How does an antibody grip a patch of loops and helices where proline, valine and alanine lie beside charges of both signs and exposed backbone? That is the problem posed by this phage-type zinc finger domain protein from Rhodobacterales.

The target sequence is: MPDFTIHTHPVLAVPCPDCRAATGAWCKRPSGHRAADLHRARKEAADRVFISQHGPDATIRFDEDLDRWQIEAADICAPAAP

The starting antibody Fv is: VH: QVQLQQSGAELVRPGTSVKISCKASGYLFTHNAFGWVKQRPGHGLEWIGDIFPLVDVANYNEKFKGKATLTADTSSSTAYMQLSSLTSEDSAVYFCATGDFTFDYWGQGTTLTVSS VL: DIQMTQSSSSFSVSLGDRTTITCKASEDIFNNVAWFQQKPGNAPRLLISGASTLQTGVPSRFSGSGSGKDYTLSITSLQTEDVATYYCQQRSRRTTTFGGGTKLEIK

Backbone model:
């Protein structure tokens, strides 16, 4: 099971099926230079794996106070409004 | 020590299907793709396709679309290639291979003989 | 589709000689080239990746060079164990292509 929280970007938890960048490595352009953005095929693959692992209602966000990525399950018992 | 252990030689009749396995050890199975390569006797190497086990994505050489189906089982660290509608043209040695971007590690090869 | 052409299918060379094997791509492949050695009955062995990076355990008499569409593998002092077939490979987005191979033989 991949860990979406340990990389500089959660999508790096999966390899890129487009440019073949391995898990943990940023996507590359054909020239071998770092791509400006992660490839769409990789983002879509990461999303499918994330949903399969954590469910369709889970989210992931960067917590600036903890300086780390956090996975949050859907909270169907969300606190009542005051 | 990375090892790719392929299933044994196959002797089959035309029109049937076969499934060749490639078990990985000493390498993170989900790290990157596994490629499959065909080599007919006296011929060169021909790339069939890649399977990315973690994301369940396969990329095929156009020549092998409809002939080869690549799958993987993460729980057993095993990649599979199924070849369908076999003919004598499919008689070859088939290799699996993997690595970071190209083929650092190779299986020992699986000889497939299709005879009438 | 990217084609990789090795124009010579075989060479006969003398022990100790320098020899070069060439590979031409149908389009610029940005040094995404690997070279493999294969002896009969064995799987291929990776020699060079990234056009020029020598793999661990490969003798230093092997070297790779080139850019754009044109790449070479060089062996500076041919040994008996270097008798093999050599393949170039491009491996870029979603595709992989091998050259047709070049067999080295001893005179």
């Amino acid at each position: 099971m991949p860990d979406f929280t340990i990389h500089t970007h959660p999508v790096l938890a999966v390899p890129c099926p487009d440019c073949r960048a391995a898990t943990g490595a940023w996507c590359k352009r054909p020239s071998g230079h770092r791509a400006a953005d992660l490839h769409r095929a990789r983002k879509e693959a990461a999303d499918r794996v994330f949903i399969s692992q954590h469910g369709p209602d889970a989210t992931i966000r960067f917590d600036e106070d903890l300086d780390r990525w956090q996975i949050e399950a859907a909270d169907i018992c969300a606190p009542a409004a005051p | 020590q990375v090892q790719l252990q392929q299933s044994g030689a196959e002797l089959v009749r035309p029109g049937t299907s076969v499934k060749i396995s490639c078990k990985a050890s000493g390498y993170l199975f989900t790290h990157n793709a596994f490629g499959w390569v065909k080599q007919r006797p006296g011929h060169g190497l021909e790339w069939i396709g890649d399977i990315f086990p973690l994301v369940d994505v396969a990329n095929y050489n156009e020549k092998f679309k409809g002939k080869a189906t690549l799958t993987a089982d993460t729980s057993s660290s095993t990649a599979y290639m199924q070849l369908s509608s076999l003919t004598s043209e499919d008689s070859a040695v088939y290799f699996c291979a993997t690595g970071d971007f190209t083929f650092d590690y190779w299986g020992q090869g699986t000889t497939l003989t299709v005879s009438s | 589709d990217i084609q990789m052409t090795q124009s010579s299918s075989s060479f006969s060379v003398s022990l100790g000689d320098r020899t070069t094997i060439t590979c031409k791509a149908s389009e610029d492949i940005f040094n995404n080239v690997a070279w493999f050695q294969q002896k009969p009955g064995n799987a291929p062995r990776l020699l060079i990746s990234g056009a020029s990076t020598l793999q661990t355990g490969v003798p230093s008499r092997f070297s790779g060079s080139g850019s754009g569409k044109d790449y070479t593998l060089s062996i500076t002092s041919l040994q008996t164990e270097d008798v093999a077939t050599y393949y170039c490979q491009q491996r870029s987005r979603r595709t992989t292509t091998f050259g047709g191979g070049t067999k080295l033989e001893i005179k």

Residues are numbered sequentially along each chain. Every structure and outcome here is computed by a predictive model, with no assay behind it.

Might a variant with heavy-chain F52→Y and F101→V be expected to bind the target more poorly than the starting design? No; binding should be similar. In CDR-H2, Y52 still rests on target P15 and P17 but loses C16 and R20. In CDR-H3, V101 gives up the contact with target R20. These losses appear tolerable, and the starting design remains the current lead.

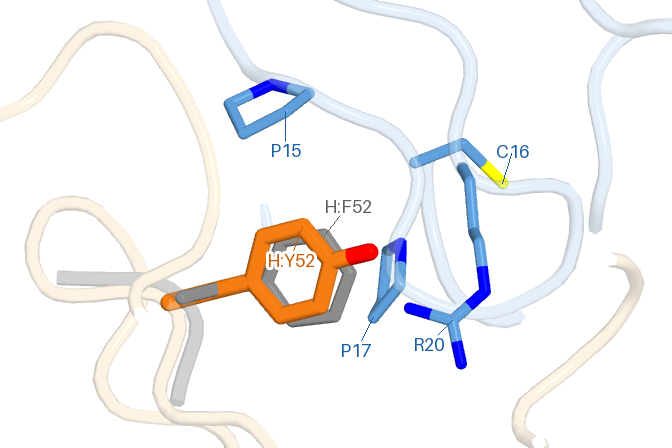
Heavy-chain F52→Y beside target P15, C16, P17 and R20, with the old side chain gray, the new one orange and the target blue. Throughout, dashed lines are the polar contacts of just the one model drawn; the text counts only contacts that most of the models share.

Do heavy-chain V55→I and light-chain N32→D push the predicted affinity up or down? Up. In CDR-H2, I55 keeps target V14 and A45 and reaches P17, though a backbone hydrogen bond to R48 goes. In CDR-L1, D32 loses the hydrogen bond to the target P30 backbone. Fuller coverage of the nonpolar patch is a plausible cause, but the mutations are not separated. Both enter the current lead.

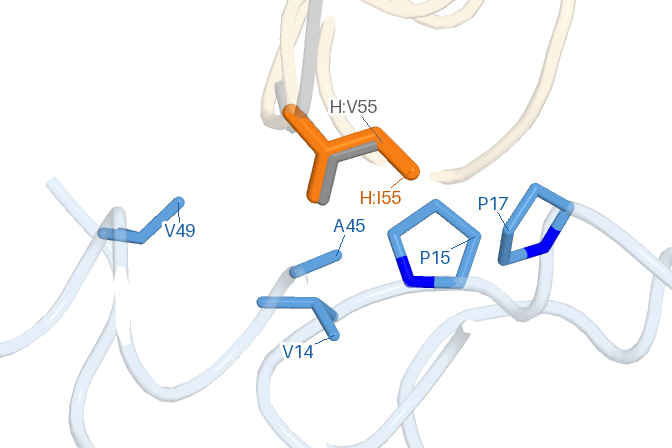
Heavy-chain V55→I with target V14, P15, P17, A45 and V49.

Do light-chain F30→D and R91→D make the modelled association less stable? No, stability is about the same. D30 trades packing on target P30 for hydrogen bonds to the S31 backbone. In CDR-L3, D91 turns a like-charge encounter with target R20 into a salt bridge. Hydrogen bonds from heavy-chain N59 and light-chain T95 disappear, perhaps offsetting the gains. Neither mutation is kept.

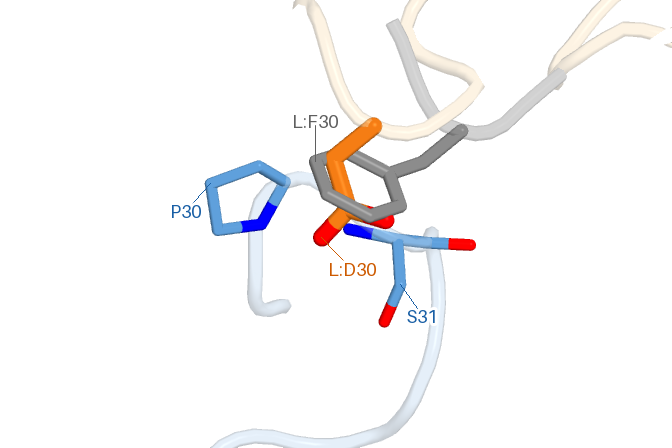
Light-chain F30→D with target P30 and S31.

Are heavy-chain F101→I and light-chain F30→Y predicted to make the binder stickier? No, about equally sticky. F101 only grazes target K28 in the current lead, so little is lost when I101 finds no lasting contact. Y30 lies against target P30 and S31 just as phenylalanine does. The current lead stands.

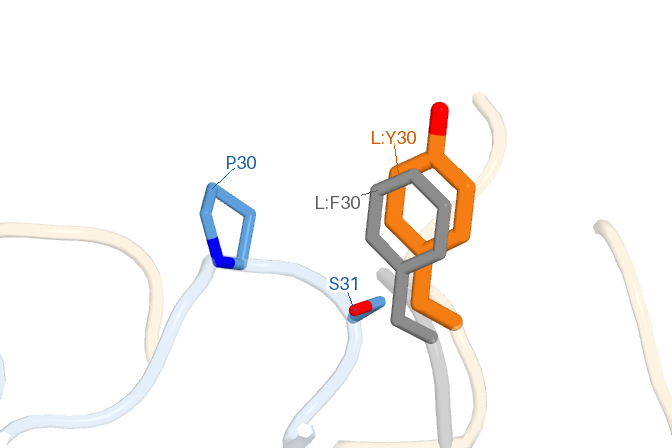
Light-chain F30→Y with target P30 and S31.

Might heavy-chain L54→R with F101→T be expected to bind more poorly? Yes, poorer binding is expected. R54 touches the same target residues as leucine, P2, V14 and P15, but brings a charge to a nonpolar surface. T101 makes no lasting contact. Since valine and isoleucine at 101 are tolerated without contacts, the arginine is the likelier culprit. The variant is dropped.

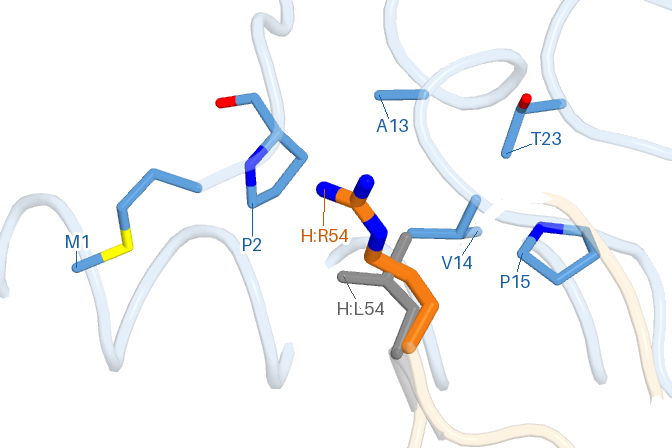
Heavy-chain L54→R with target M1, P2, A13, V14, P15 and T23.

Which way do heavy-chain H31→T and V57→E move the computed affinity? Down. In CDR-H1, T31 retains the backbone pairing with target T23 but loses histidine's other hydrogen bond to it and the packing on A22. In CDR-H2, E57 gains packing on target P17 and a salt bridge to R48. An exposed salt bridge may be too little to repay the loss of histidine. Neither mutation is carried forward.

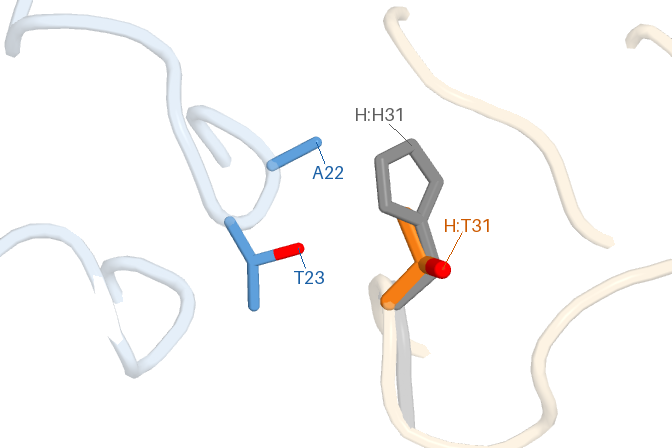
Heavy-chain H31→T with target A22 and T23.

Is the association predicted to become less stable with heavy-chain F52→G and D100→S? Yes, much less stable. The model no longer places the antibody with confidence, so new contacts cannot be read. F52 covers target P15, C16 and P17 in the current lead, whereas D100 in CDR-H3 only brushes R20 and A22. Removing the ring probably does most of the harm, and the variant is discarded.

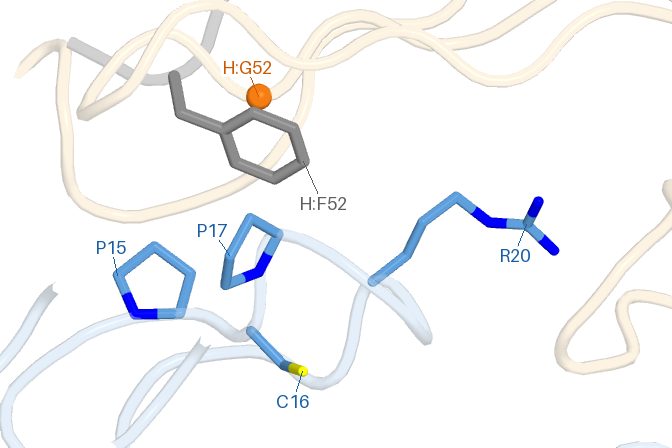
Heavy-chain F52→G with target P15, C16, P17 and R20.

Should heavy-chain V57→I, D100→N and F103→Y, together with light-chain F30→D, make the binder stickier? Yes, it is predicted to be stickier. I57 settles on target P17, which valine only skims. N100 packs against target A22 and hydrogen-bonds to its backbone, while the unchanged heavy-chain F101 now engages C19 and the R20 backbone. Y103 has no lasting contact, and D30 keeps P30 but loses S31. The heavy chain seems to fit more closely, though no single mutation can take the credit. All four join the current lead.

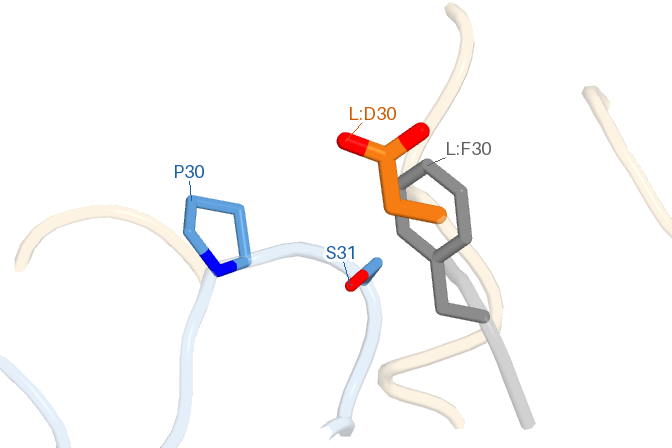
Light-chain F30→D with target P30 and S31.

Would heavy-chain H31→Q with D50→Y be expected to bind more poorly? Yes, far more poorly. Q31 keeps only the backbone pairing with target T23. In CDR-H2, Y50 lies against target R20 but cannot replace aspartate's salt bridge, and heavy-chain N100 also lets go of A22. Weakening two neighboring anchors at once may explain the size of the fall. The current lead is unchanged.

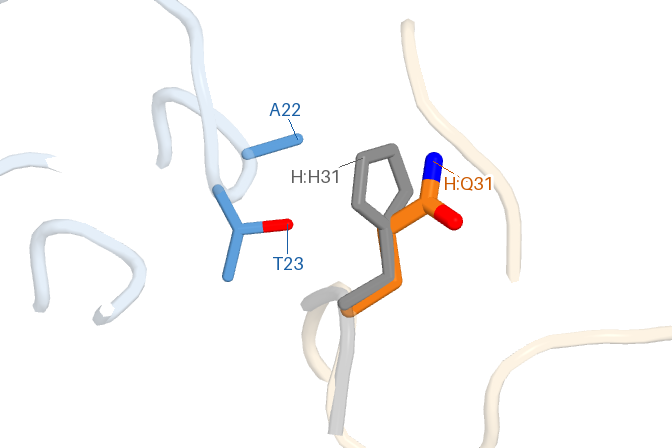
Heavy-chain H31→Q with target A22 and T23.

Does the predicted affinity rise or fall with heavy-chain F101→W and light-chain R94→I? It falls. W101 still touches target A21 and K28 but loses C19 and the backbone bond to R20, and heavy-chain N100 releases A22. In CDR-L3, I94 forfeits the salt bridge to target D18 and the packing on P17 and D18. Either the bulkier ring or the missing charge could be responsible, and both mutations are set aside.

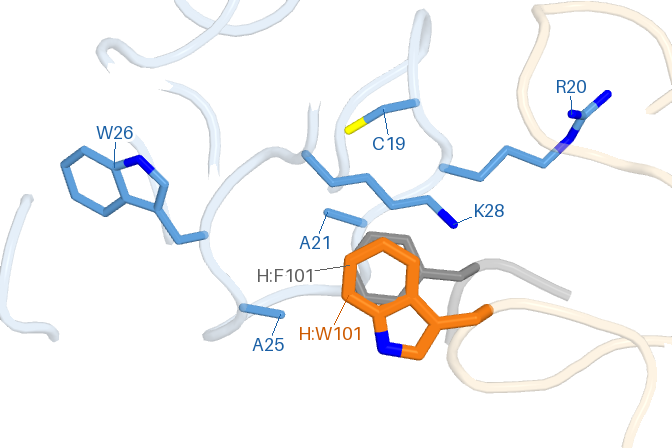
Heavy-chain F101→W with target C19, R20, A21, A25, W26 and K28.

Do heavy-chain T30→V and light-chain R91→K destabilize the modelled complex? No, its stability is about the same. Like threonine, V30 sits at the rim, scarcely reaching target P15 and T23. K91 still packs against target R20, although a backbone hydrogen bond is lost. With aspartate also tolerated at 91, charge there seems not to be decisive. The current lead stays.

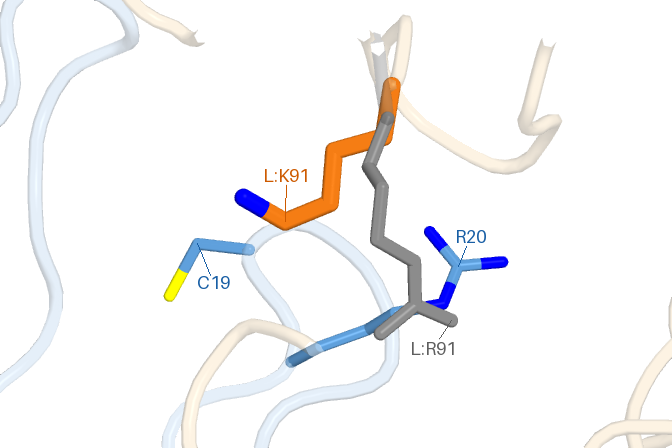
Light-chain R91→K with target C19 and R20.

Is a variant with heavy-chain F52→L, L54→M, I55→F and F101→W predicted to be stickier? No, far less sticky. L52 loses target C16, M54 exchanges V49 for P15, and F55 adds V49. W101 loses the backbone bond to target R20, while heavy-chain H31 and N32 lose hydrogen bonds to T23 and R20. The side chains are all still hydrophobic, so their shapes may be displacing the polar contacts nearby. None is kept.

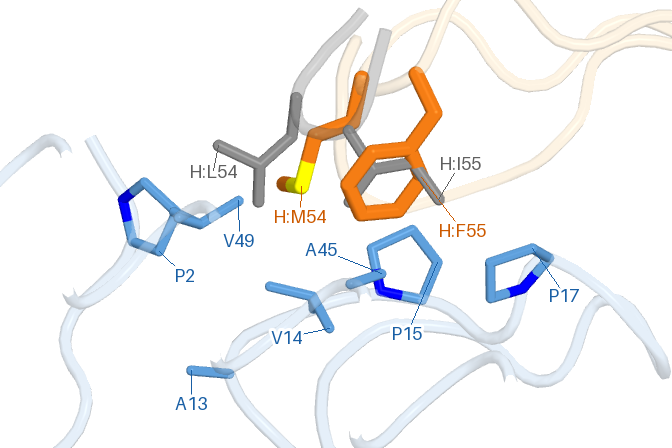
Heavy-chain I55→F and L54→M with target P2, A13, V14, P15, P17, A45 and V49.

Might heavy-chain I55→V with N59→G be expected to weaken binding? Yes, weaker binding is expected. V55 holds target V14 and A45 but no longer reaches P15 or P17. Position 59 has no lasting contact before or after, although glycine could loosen CDR-H2. The result agrees with the earlier gain on lengthening residue 55, and the current lead keeps its isoleucine and asparagine.

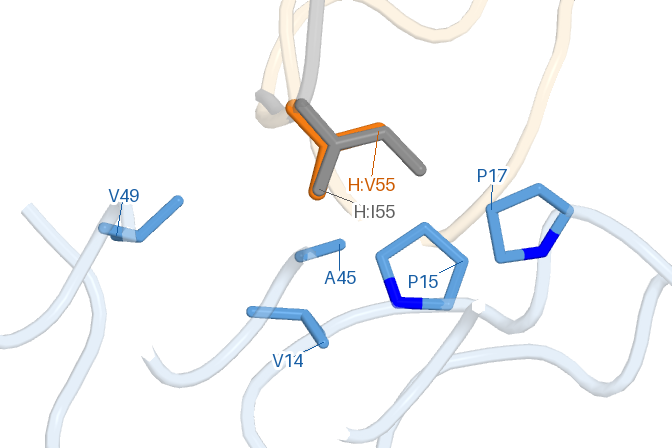
Heavy-chain I55→V with target V14, P15, P17, A45 and V49.

Do heavy-chain F101→Y and light-chain T96→E send the computed affinity up or down? Up. Y101 loses target C19 but keeps A21, K28 and the R20 backbone pairing, and adds hydrogen bonds to R20 and the W26 backbone. In CDR-L3, E96 forms a salt bridge with target R20, which threonine hardly reaches. Light-chain R91 and R94 lose their backbone bonds to R20, but it now has two acidic partners, counting heavy-chain D50. Either mutation could supply the gain, and both enter the current lead.

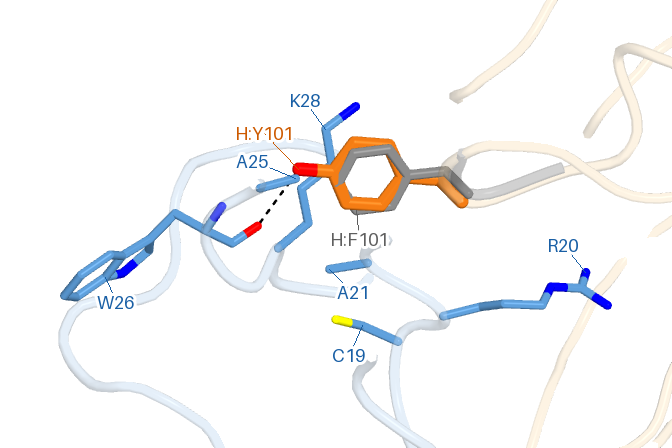
Heavy-chain F101→Y with target C19, R20, A21, A25, W26 and K28.

Is the predicted association less stable with heavy-chain H31→M, I57→Y and Y101→D plus light-chain R94→I? Yes, much less stable. M31 and Y57 largely preserve the contacts with target A22, T23 and P17. D101 gains a salt bridge to target K28 but gives up tyrosine's packing and hydrogen bonds, and I94 again loses the D18 salt bridge. These last two mutations look the most costly, though neither is tested alone. The variant is dropped.

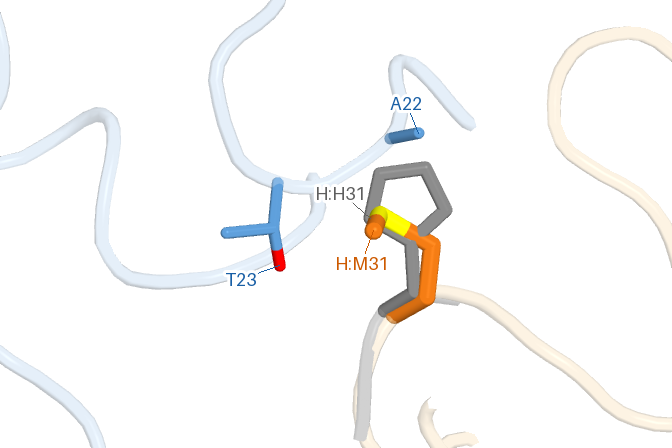
Heavy-chain H31→M with target A22 and T23.

The best design overall carries heavy-chain V55→I, V57→I, D100→N, F101→Y and F103→Y, and light-chain F30→D, N32→D and T96→E. It is predicted to bind far better than the starting design, with a confidently modelled interface.

Its sequence is: VH: QVQLQQSGAELVRPGTSVKISCKASGYLFTHNAFGWVKQRPGHGLEWIGDIFPLIDIANYNEKFKGKATLTADTSSSTAYMQLSSLTSEDSAVYFCATGNYTYDYWGQGTTLTVSS VL: DIQMTQSSSSFSVSLGDRTTITCKASEDIDNDVAWFQQKPGNAPRLLISGASTLQTGVPSRFSGSGSGKDYTLSITSLQTEDVATYYCQQRSRRTETFGGGTKLEIK

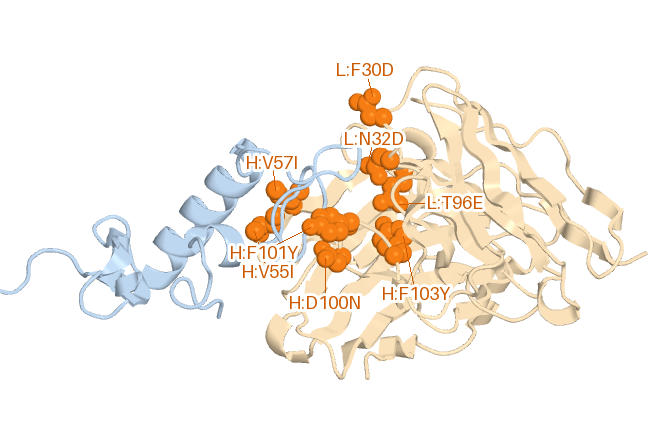
The whole final complex, with the target pale blue, the binder pale orange and the side chains that differ from the start as orange spheres.

The predictions favor a binder that surrounds target R20, with acids at heavy-chain 50 and light-chain 96 and, in the final model, a hydrogen bond from heavy-chain Y103. Over the target's nonpolar P2, V14, P15, P17 and A45, they favor an aromatic ring at heavy-chain 52, leucine at 54 and isoleucines at 55 and 57. Along the target loop from A21 to K28, they favor heavy-chain H31, N100 and Y101, which combine packing with hydrogen bonds. Light-chain R94 supplies the positive partner for target D18, while position 30 of either chain and light-chain 91 appear more forgiving.

Because mutations always come in groups, the cautions are inferences. The predictions argue against stripping the ring from heavy-chain 52, putting charge at 54, shortening 55, replacing H31, or placing tryptophan or aspartate at 101. They also disfavor giving up the salt bridges from heavy-chain D50 and light-chain R94, or trading well-fitted contacts for a new salt bridge at the edge of the site.